# An antibody Fv against a Bacteroidales XRE family regulator

The surface we are looking at today belongs to an XRE family transcriptional regulator from Bacteroidales. Our antibody Fv covered the end of one helix, the loop that follows it, and a second helix bearing both hydrophobic and acidic side chains. Every structure and binding outcome here was predicted by computer, and none was measured.

Here is the target: MKTEDKPNPLNRIKAVLAEKQISAKQLASAIGRNETSVSRWCNNRIQPSVTQLQEIALFLDVDMRELLCSTKNIDV

And here is the starting Fv, numbered sequentially along each chain: VH: EVQLVESGGGLVQPGGSLRLSCAASGFTFSNYFIHWVRQAPGKGLEWVAYININTGYTSYADSVKGRFTISADTSKNTAYLQMNSLRAEDTAVYYCARMPPFTFGGHGMDYWGQGTLVTVSS VL: DIQMTQSPSSLSASVGDRVTITCRASQSVGKYLAWYQQKPGKAPKLLIYSASSLQSGVPSRFSGSRSGTDFTLTISSLQPEDFATYYCQQYFSAPYTFGQGTKVEIK

A model of the two together, with the target as the first chain:
Amino acid sequence: MKTEDKPNPLNRIKAVLAEKQISAKQLASAIGRNETSVSRWCNNRIQPSVTQLQEIALFLDVDMRELLCSTKNIDV
Amino acid sequence: EVQLVESGGGLVQPGGSLRLSCAASGFTFSNYFIHWVRQAPGKGLEWVAYININTGYTSYADSVKGRFTISADTSKNTAYLQMNSLRAEDTAVYYCARMPPFTFGGHGMDYWGQGTLVTVSS
Amino acid sequence: DIQMTQSPSSLSASVGDRVTITCRASQSVGKYLAWYQQKPGKAPKLLIYSASSLQSGVPSRFSGSRSGTDFTLTISSLQPEDFATYYCQQYFSAPYTFGQGTKVEIK
């Protein structure tokens, strides 16, 4: 039995890092922040502020909306 | 206008210590990264370390880890490079340079000081 | 560590020449590459950031381009004040490594 009561993820930072072939360590170094905090963002354990999302998006060269999970139904 | 002024260079014996200063003016110091970059006589540029003044996060080149410590005093708008256990290969002109964060456009090292010479010799 | 291999190490050129300097990264650095000019006894000066963006106050004869991990600095018509040493630098991932430099000399 799975006893998980996981909150839905809010950010896609880990996914976007993987698409760009960029490590969490590289992101942390580029923005000059603690690797532990960046890792917790990537695992959705804590959320970055909107300003921190902007900083991450600018480094990754993506629209900052790509760092957020959709809250709508996805029809494929 | 943006200015960075290095000081504290000089002649020191191997194994000695020296502290460099980088006095900044003309910008909001706490919003920027400060880097140290060195250049041995007749050689190219070598990145040494940075500090993100906003967060206090630091990073060092492997050649200086454990020997050099970068720090800043925001009340004085000054960054420092404490150099311990100096070796002959640390002989260089040391520059400090400012780097904007990505929220300011990510411009590389857009302003540099004039450099200060460190000579490590018996 | 990301190695930056710059070529040529030196070149001789005349005023008015088109000059091309290349820099190769050992792995992807995205667009986070800068070009610097350094004259003897002076600090480096930023010319190009983000691979192709011209720094304010830099003449438009300087341009940068990127193809994958290959980066190019071009001076379209060399001027007397352009005789200097040029360095590329990646600022994607610490350590923020420089190329070894290209000395541009008068012919």

At the outset, VH CDR-H1 and CDR-H2 gathered around target Ile31 to Asn34, while CDR-H3 reached Ala30, Gln54, Glu55 and Phe59. VL met target Ile22, Ser29 and Leu58 to Asp61. A script chose the replacements, and each step was compared with the best design so far, which I will call the reference.

## VL Gly30Tyr

The VL Gly30Tyr variant was predicted to bind more avidly than the starting design. Glycine, in CDR-L1, had made no lasting contact. Tyrosine hydrogen-bonded to the backbone of target Lys20 and lay against Ile22, while VL Phe92 gained contact with target Gln26. A ring with a polar tip seemed to suit this mix of hydrocarbon and exposed backbone. This became the reference.

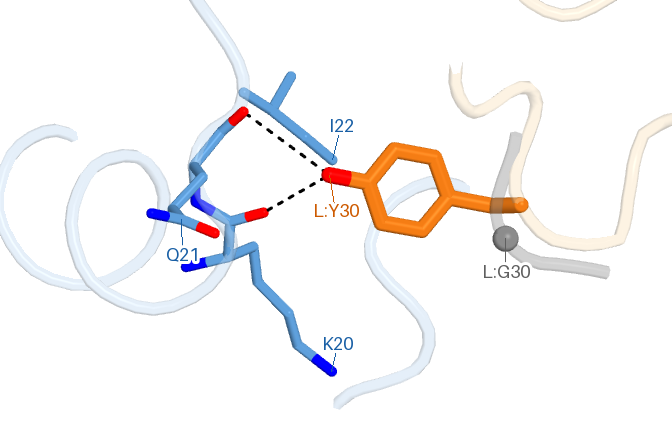
VL Gly30Tyr beside target Lys20, Gln21 and Ile22, with the old residue in gray, the new in orange and the target's residues in blue. These views use one predicted model apiece and draw its polar contacts as dashes; the discussion ignores those that don't recur across predictions.

## VH Tyr57His

Predicted binding with VH Tyr57His held. In CDR-H2, histidine rested against target Gly32, Arg33 and Asn34 just as tyrosine had, so the smaller ring apparently sufficed. The reference kept tyrosine.

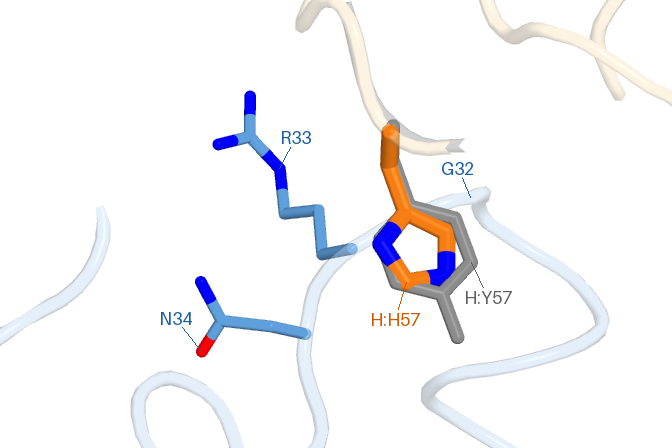
VH Tyr57His beside target Gly32, Arg33 and Asn34.

## VH Asn54Asp, VH Gly106Ser and VL Tyr30Gly

With VH Asn54Asp, VH Gly106Ser and VL Tyr30Gly, the modelled hold on the target was weaker. Position 54 lost a glancing touch on target Arg33, and position 106 engaged nothing before or after. Removing Tyr30 erased its contacts with target Lys20 and Ile22, along with that of VL Phe92 with Gln26. Given the first step, this reversal probably contributed, though the VH replacements were not tested separately. The set was dropped.

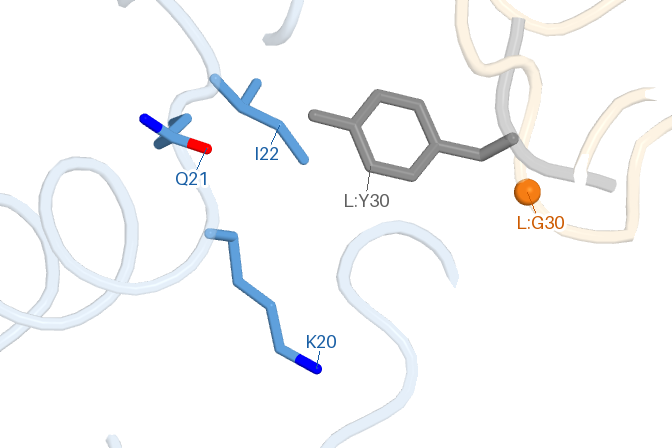
VL Tyr30Gly beside target Lys20, Gln21 and Ile22.

## VH Asn52Arg

Computed binding after VH Asn52Arg improved. Asparagine, in CDR-H2, had hydrogen-bonded to the backbone of target Ile31 and Gly32. Arginine kept the Ile31 bond, lay along both residues and formed a salt bridge with target Glu55. That charge pairing plausibly outweighed the loss of the Gly32 bond and of the contact between VH Thr55 and target Arg33. Arg52 entered the reference.

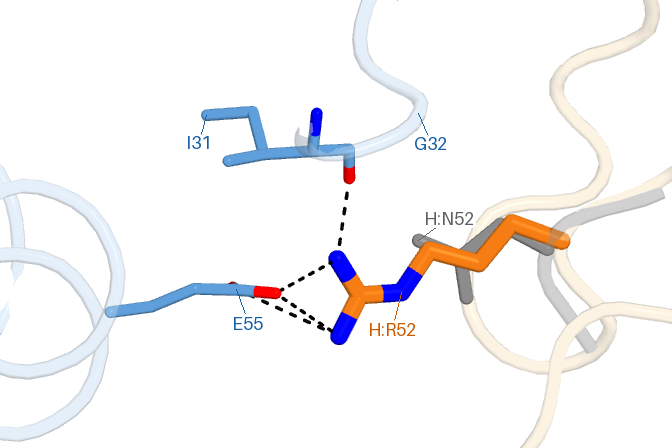
VH Asn52Arg with target Ile31, Gly32 and Glu55.

## VH Phe33Tyr, VH Thr103Leu and VL Phe92Tyr

In terms of predicted binding, VH Phe33Tyr, VH Thr103Leu and VL Phe92Tyr together were a long way backward. In CDR-H1, Tyr33 traded phenylalanine's packing against target Ile31 and Gly32 for hydrogen bonds to the backbone from Ala30 to Gly32. Leu103, in CDR-H3, added target Thr51 to threonine's partners, Gln54 and Glu55. Tyr92, in CDR-L3, kept target Ile22 and Phe59 but lost Gln26. Burying new hydroxyls can be costly, but we cannot single out a cause, and none was kept.

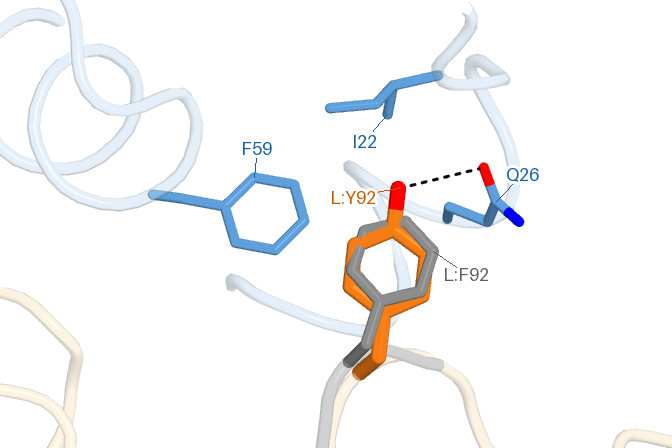
VL Phe92Tyr with target Ile22, Gln26 and Phe59.

## VH Phe33Leu, VH Thr103Tyr and VL Ser93Thr

With VH Phe33Leu, VH Thr103Tyr and VL Ser93Thr, predicted affinity fell sharply. Leu33 no longer engaged the target, and VH Tyr50 slipped off target Gly32. Tyr103 extended to target Thr51, while Thr93 grazed only Gln26 where serine had also grazed Ser29. VH Tyr57 picked up target Ser29, and VH Phe102 picked up Glu55. Uncovering Gly32 may have hurt, although this set and the previous one also shared an enlarged residue 103. The reference stood.

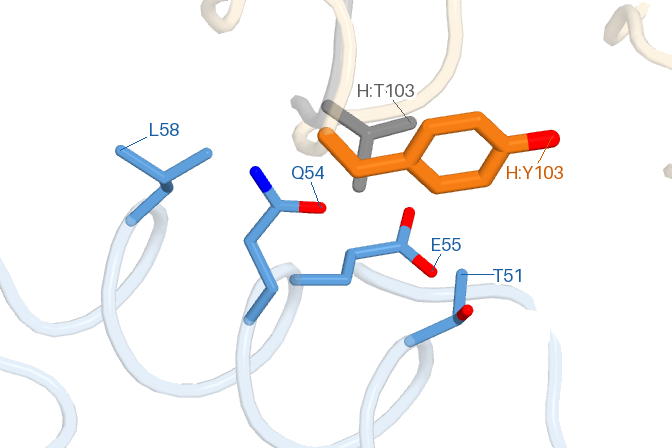
VH Thr103Tyr with target Thr51, Gln54, Glu55 and Leu58.

## VL Ser93Ile

The VL Ser93Ile variant was expected to bind far less avidly than the reference. Isoleucine pressed against target Gln26, which serine had only brushed, and VL Tyr30 gained packing with Lys20. But VL Phe92 lost Gln26, VL Tyr96 lost its bond to the target Ser29 backbone, and VH Phe102 lost Ala30. The branched side chain may have crowded its neighbors out of place. It was discarded.

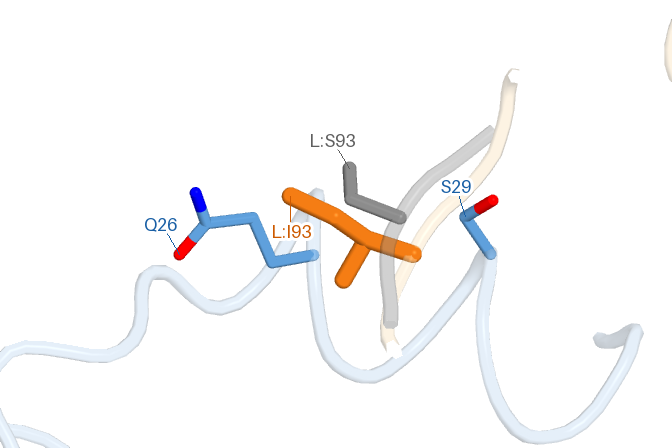
VL Ser93Ile beside target Gln26 and Ser29.

## VH Phe102Trp

Modelled binding with VH Phe102Trp held. Like phenylalanine, this CDR-H3 tryptophan sat against target Ala30 and Phe59, and it added Glu55 and a hydrogen bond to the Ala30 backbone. There seemed to be room for a larger ring, but no net benefit, so phenylalanine stayed.

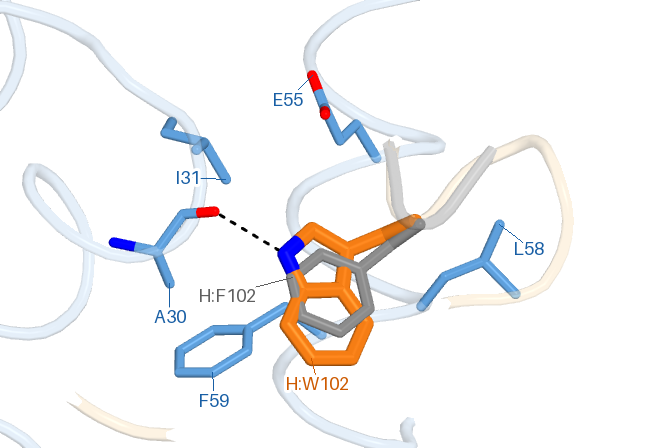
VH Phe102Trp among target Ala30, Ile31, Glu55, Leu58 and Phe59.

## VH Arg52Lys

In the VH Arg52Lys variant, the predicted hold on the target was weaker. Lysine still touched target Gly32, but lost the interactions with Ile31 and the salt bridge to Glu55. Positive charge alone was apparently insufficient, and arginine's longer reach and broad guanidinium group may have let it serve both partners. Arginine remained.

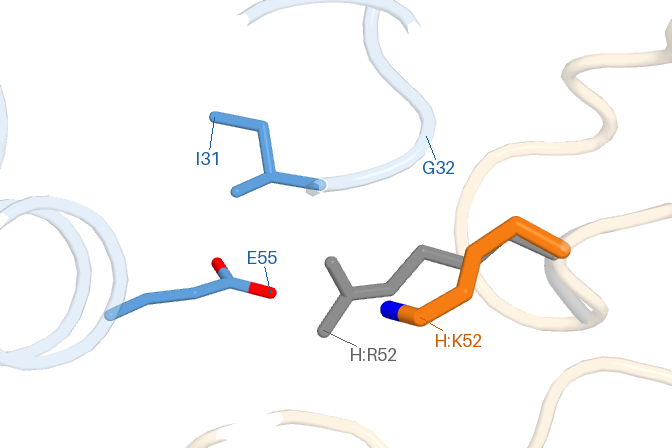
VH Arg52Lys with target Ile31, Gly32 and Glu55.

## VL Phe92Pro

Computed binding after VL Phe92Pro deteriorated. Proline kept target Phe59 and made backbone hydrogen bonds with Ser29 and Ala30, but gave up Ile22 and Gln26. VL Tyr30 swung from target Lys20 and Ile22 to Asp61, and VH Phe102 exchanged Ala30 for Leu58. The phenyl ring may therefore have supported its neighbors as well as covering the target. Proline was not adopted.

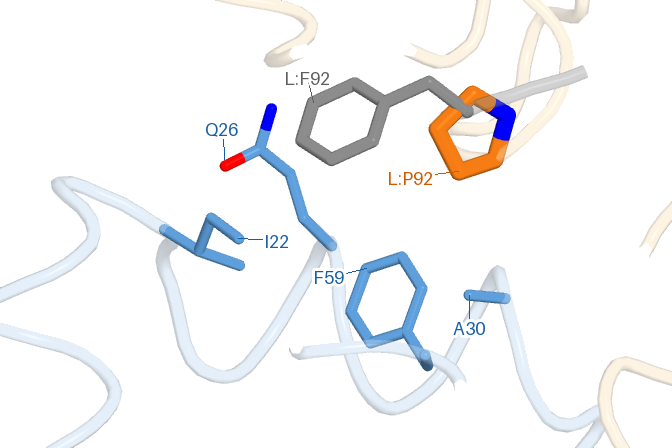
VL Phe92Pro with target Ile22, Gln26, Ala30 and Phe59.

## VH Phe102Tyr

For predicted binding, VH Phe102Tyr was a move backward. Both rings lay against target Ala30 and Phe59, so the contacts do not explain the loss. Perhaps the hydroxyl was partly buried without a partner, whereas tryptophan's polar group had found one. The reference was unchanged.

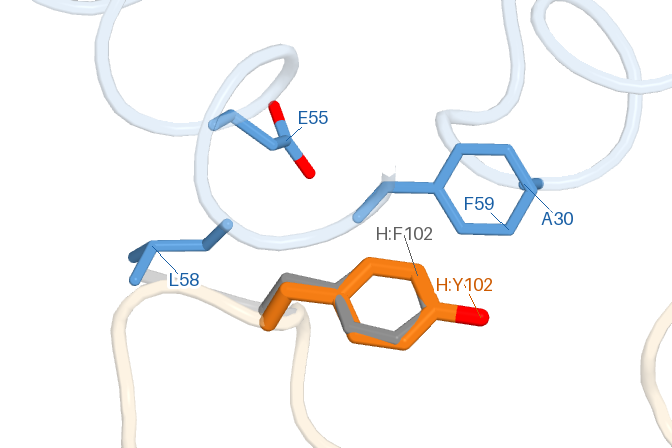
VH Phe102Tyr with target Ala30, Glu55, Leu58 and Phe59.

## VL Phe92Asn

With VL Phe92Asn, expected affinity fell steeply. Asparagine lost target Ile22 and merely skimmed Gln26, Ala30 and Phe59, while VL Tyr30 again left Lys20 and Ile22 for Asp61. A small polar amide was presumably a poor cover for this largely hydrophobic patch. Phenylalanine stayed.

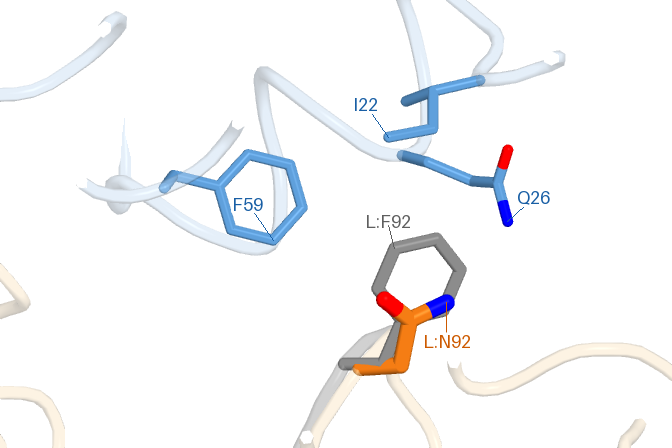
VL Phe92Asn with target Ile22, Gln26 and Phe59.

## VH Tyr57His, VL Ser93Ala and VL Tyr96Phe

The variant with VH Tyr57His, VL Ser93Ala and VL Tyr96Phe was predicted to bind more avidly than the reference. His57 retained target Gly32, Arg33 and Asn34. Ala93 settled against target Gln26, without the disruption seen with isoleucine. Phe96 gave up tyrosine's hydrogen bond to the target Ser29 backbone and kept only a faint touch there. Because histidine alone had been neutral in an earlier reference, the CDR-L3 pair is the likelier source of the gain, but neither was isolated. All three were carried forward.

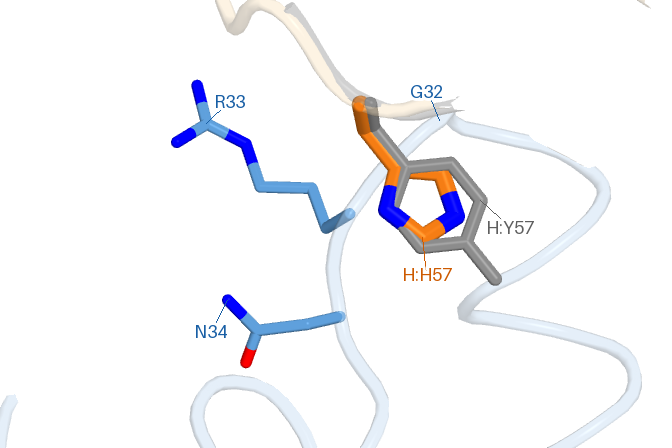
VH Tyr57His beside target Gly32, Arg33 and Asn34.

## VL Phe92Lys

Modelled binding with VL Phe92Lys worsened. Lysine still reached target Ile22 and Phe59, presumably through its hydrocarbon stem, but lost Gln26. VL Tyr30 gained a hydrogen bond to target Asp61, and VH Thr103 lost Gln54. A flexible, charged chain seemed only a partial substitute for the ring, and it was set aside.

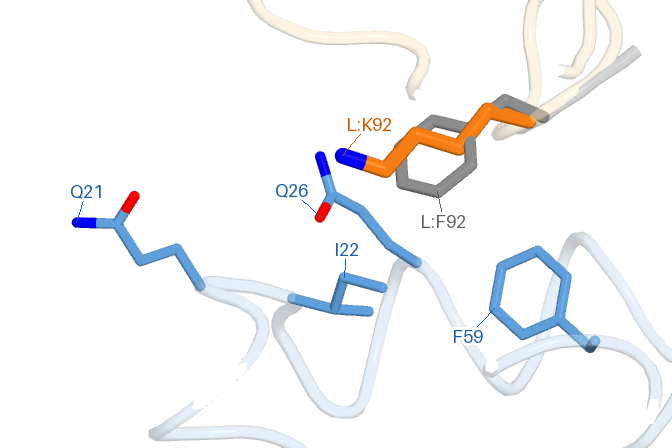
VL Phe92Lys with target Gln21, Ile22, Gln26 and Phe59.

## VH Thr55Ser

In the VH Thr55Ser variant, the computed hold on the target was essentially unchanged. Serine preserved this CDR-H2 position's hydrogen bond to the target Gly32 backbone and added contact with Arg33. The hydroxyl probably mattered more than the methyl group. The reference kept threonine.

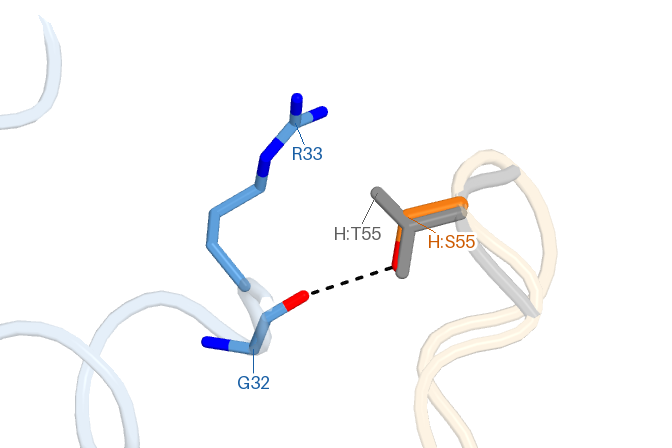
VH Thr55Ser beside target Gly32 and Arg33.

## VH His107Thr

Predicted binding after VH His107Thr remained comparable. Neither residue at this CDR-H3 position made lasting contact with the target, which fits the outcome. Histidine was retained.

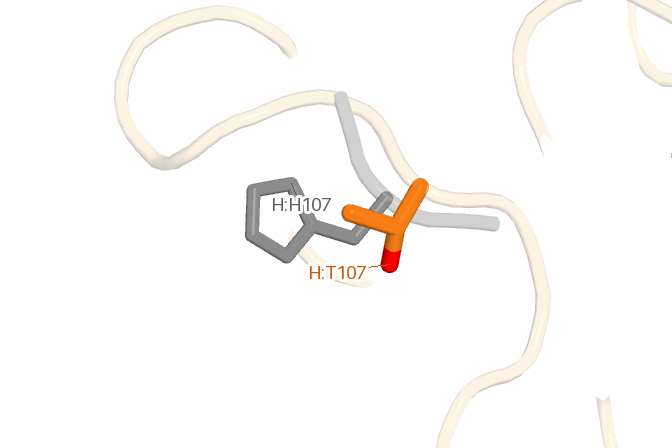
VH His107Thr, with no target residue near enough to be drawn.

## What this target asked of a binder

The best design carried VH Asn52Arg and Tyr57His with VL Gly30Tyr, Ser93Ala and Tyr96Phe. It was predicted to bind far better than the starting Fv, with a confidently modelled interface.

Here is its sequence: VH: EVQLVESGGGLVQPGGSLRLSCAASGFTFSNYFIHWVRQAPGKGLEWVAYIRINTGHTSYADSVKGRFTISADTSKNTAYLQMNSLRAEDTAVYYCARMPPFTFGGHGMDYWGQGTLVTVSS VL: DIQMTQSPSSLSASVGDRVTITCRASQSVYKYLAWYQQKPGKAPKLLIYSASSLQSGVPSRFSGSRSGTDFTLTISSLQPEDFATYYCQQYFAAPFTFGQGTKVEIK

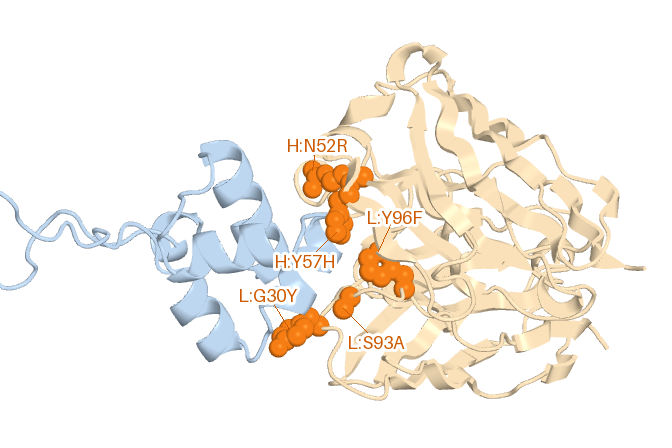
The whole final complex, with the target in pale blue, the binder in pale orange and side chains that differ from the start as orange spheres.

So what should we take away? On the hydrophobic patch, the predictions favored phenylalanine at VL 92, spanning target Ile22, Gln26 and Phe59, and phenylalanine or tryptophan at VH 102, over Ala30 and Phe59. At the edges they favored side chains combining reach with a polar tip: tyrosine at VL 30 for the target Lys20 backbone and Ile22, and arginine at VH 52 for the Ile31 backbone and Glu55.

Around target Gly32, the favored design kept VH Phe33 and Tyr50, with a small hydroxyl side chain at VH 55 and either histidine or tyrosine at VH 57. Small alanine at VL 93 was favored in company with phenylalanine at VL 96. VL Lys31 paired with target Asp61, and VL Tyr32 and Ala94 bonded to the target near Phe59 and at Ser29, respectively, though none of these was varied.

The predictions argued against proline, asparagine or lysine at VL 92, isoleucine at VL 93, lysine at VH 52 and tyrosine at VH 102. They cast less certain doubt on replacing VH Phe33 or enlarging VH Thr103, which were only tried together. Above all, they favored new contacts that left the aromatic packing around target Ile22, Ala30 and Phe59 in place.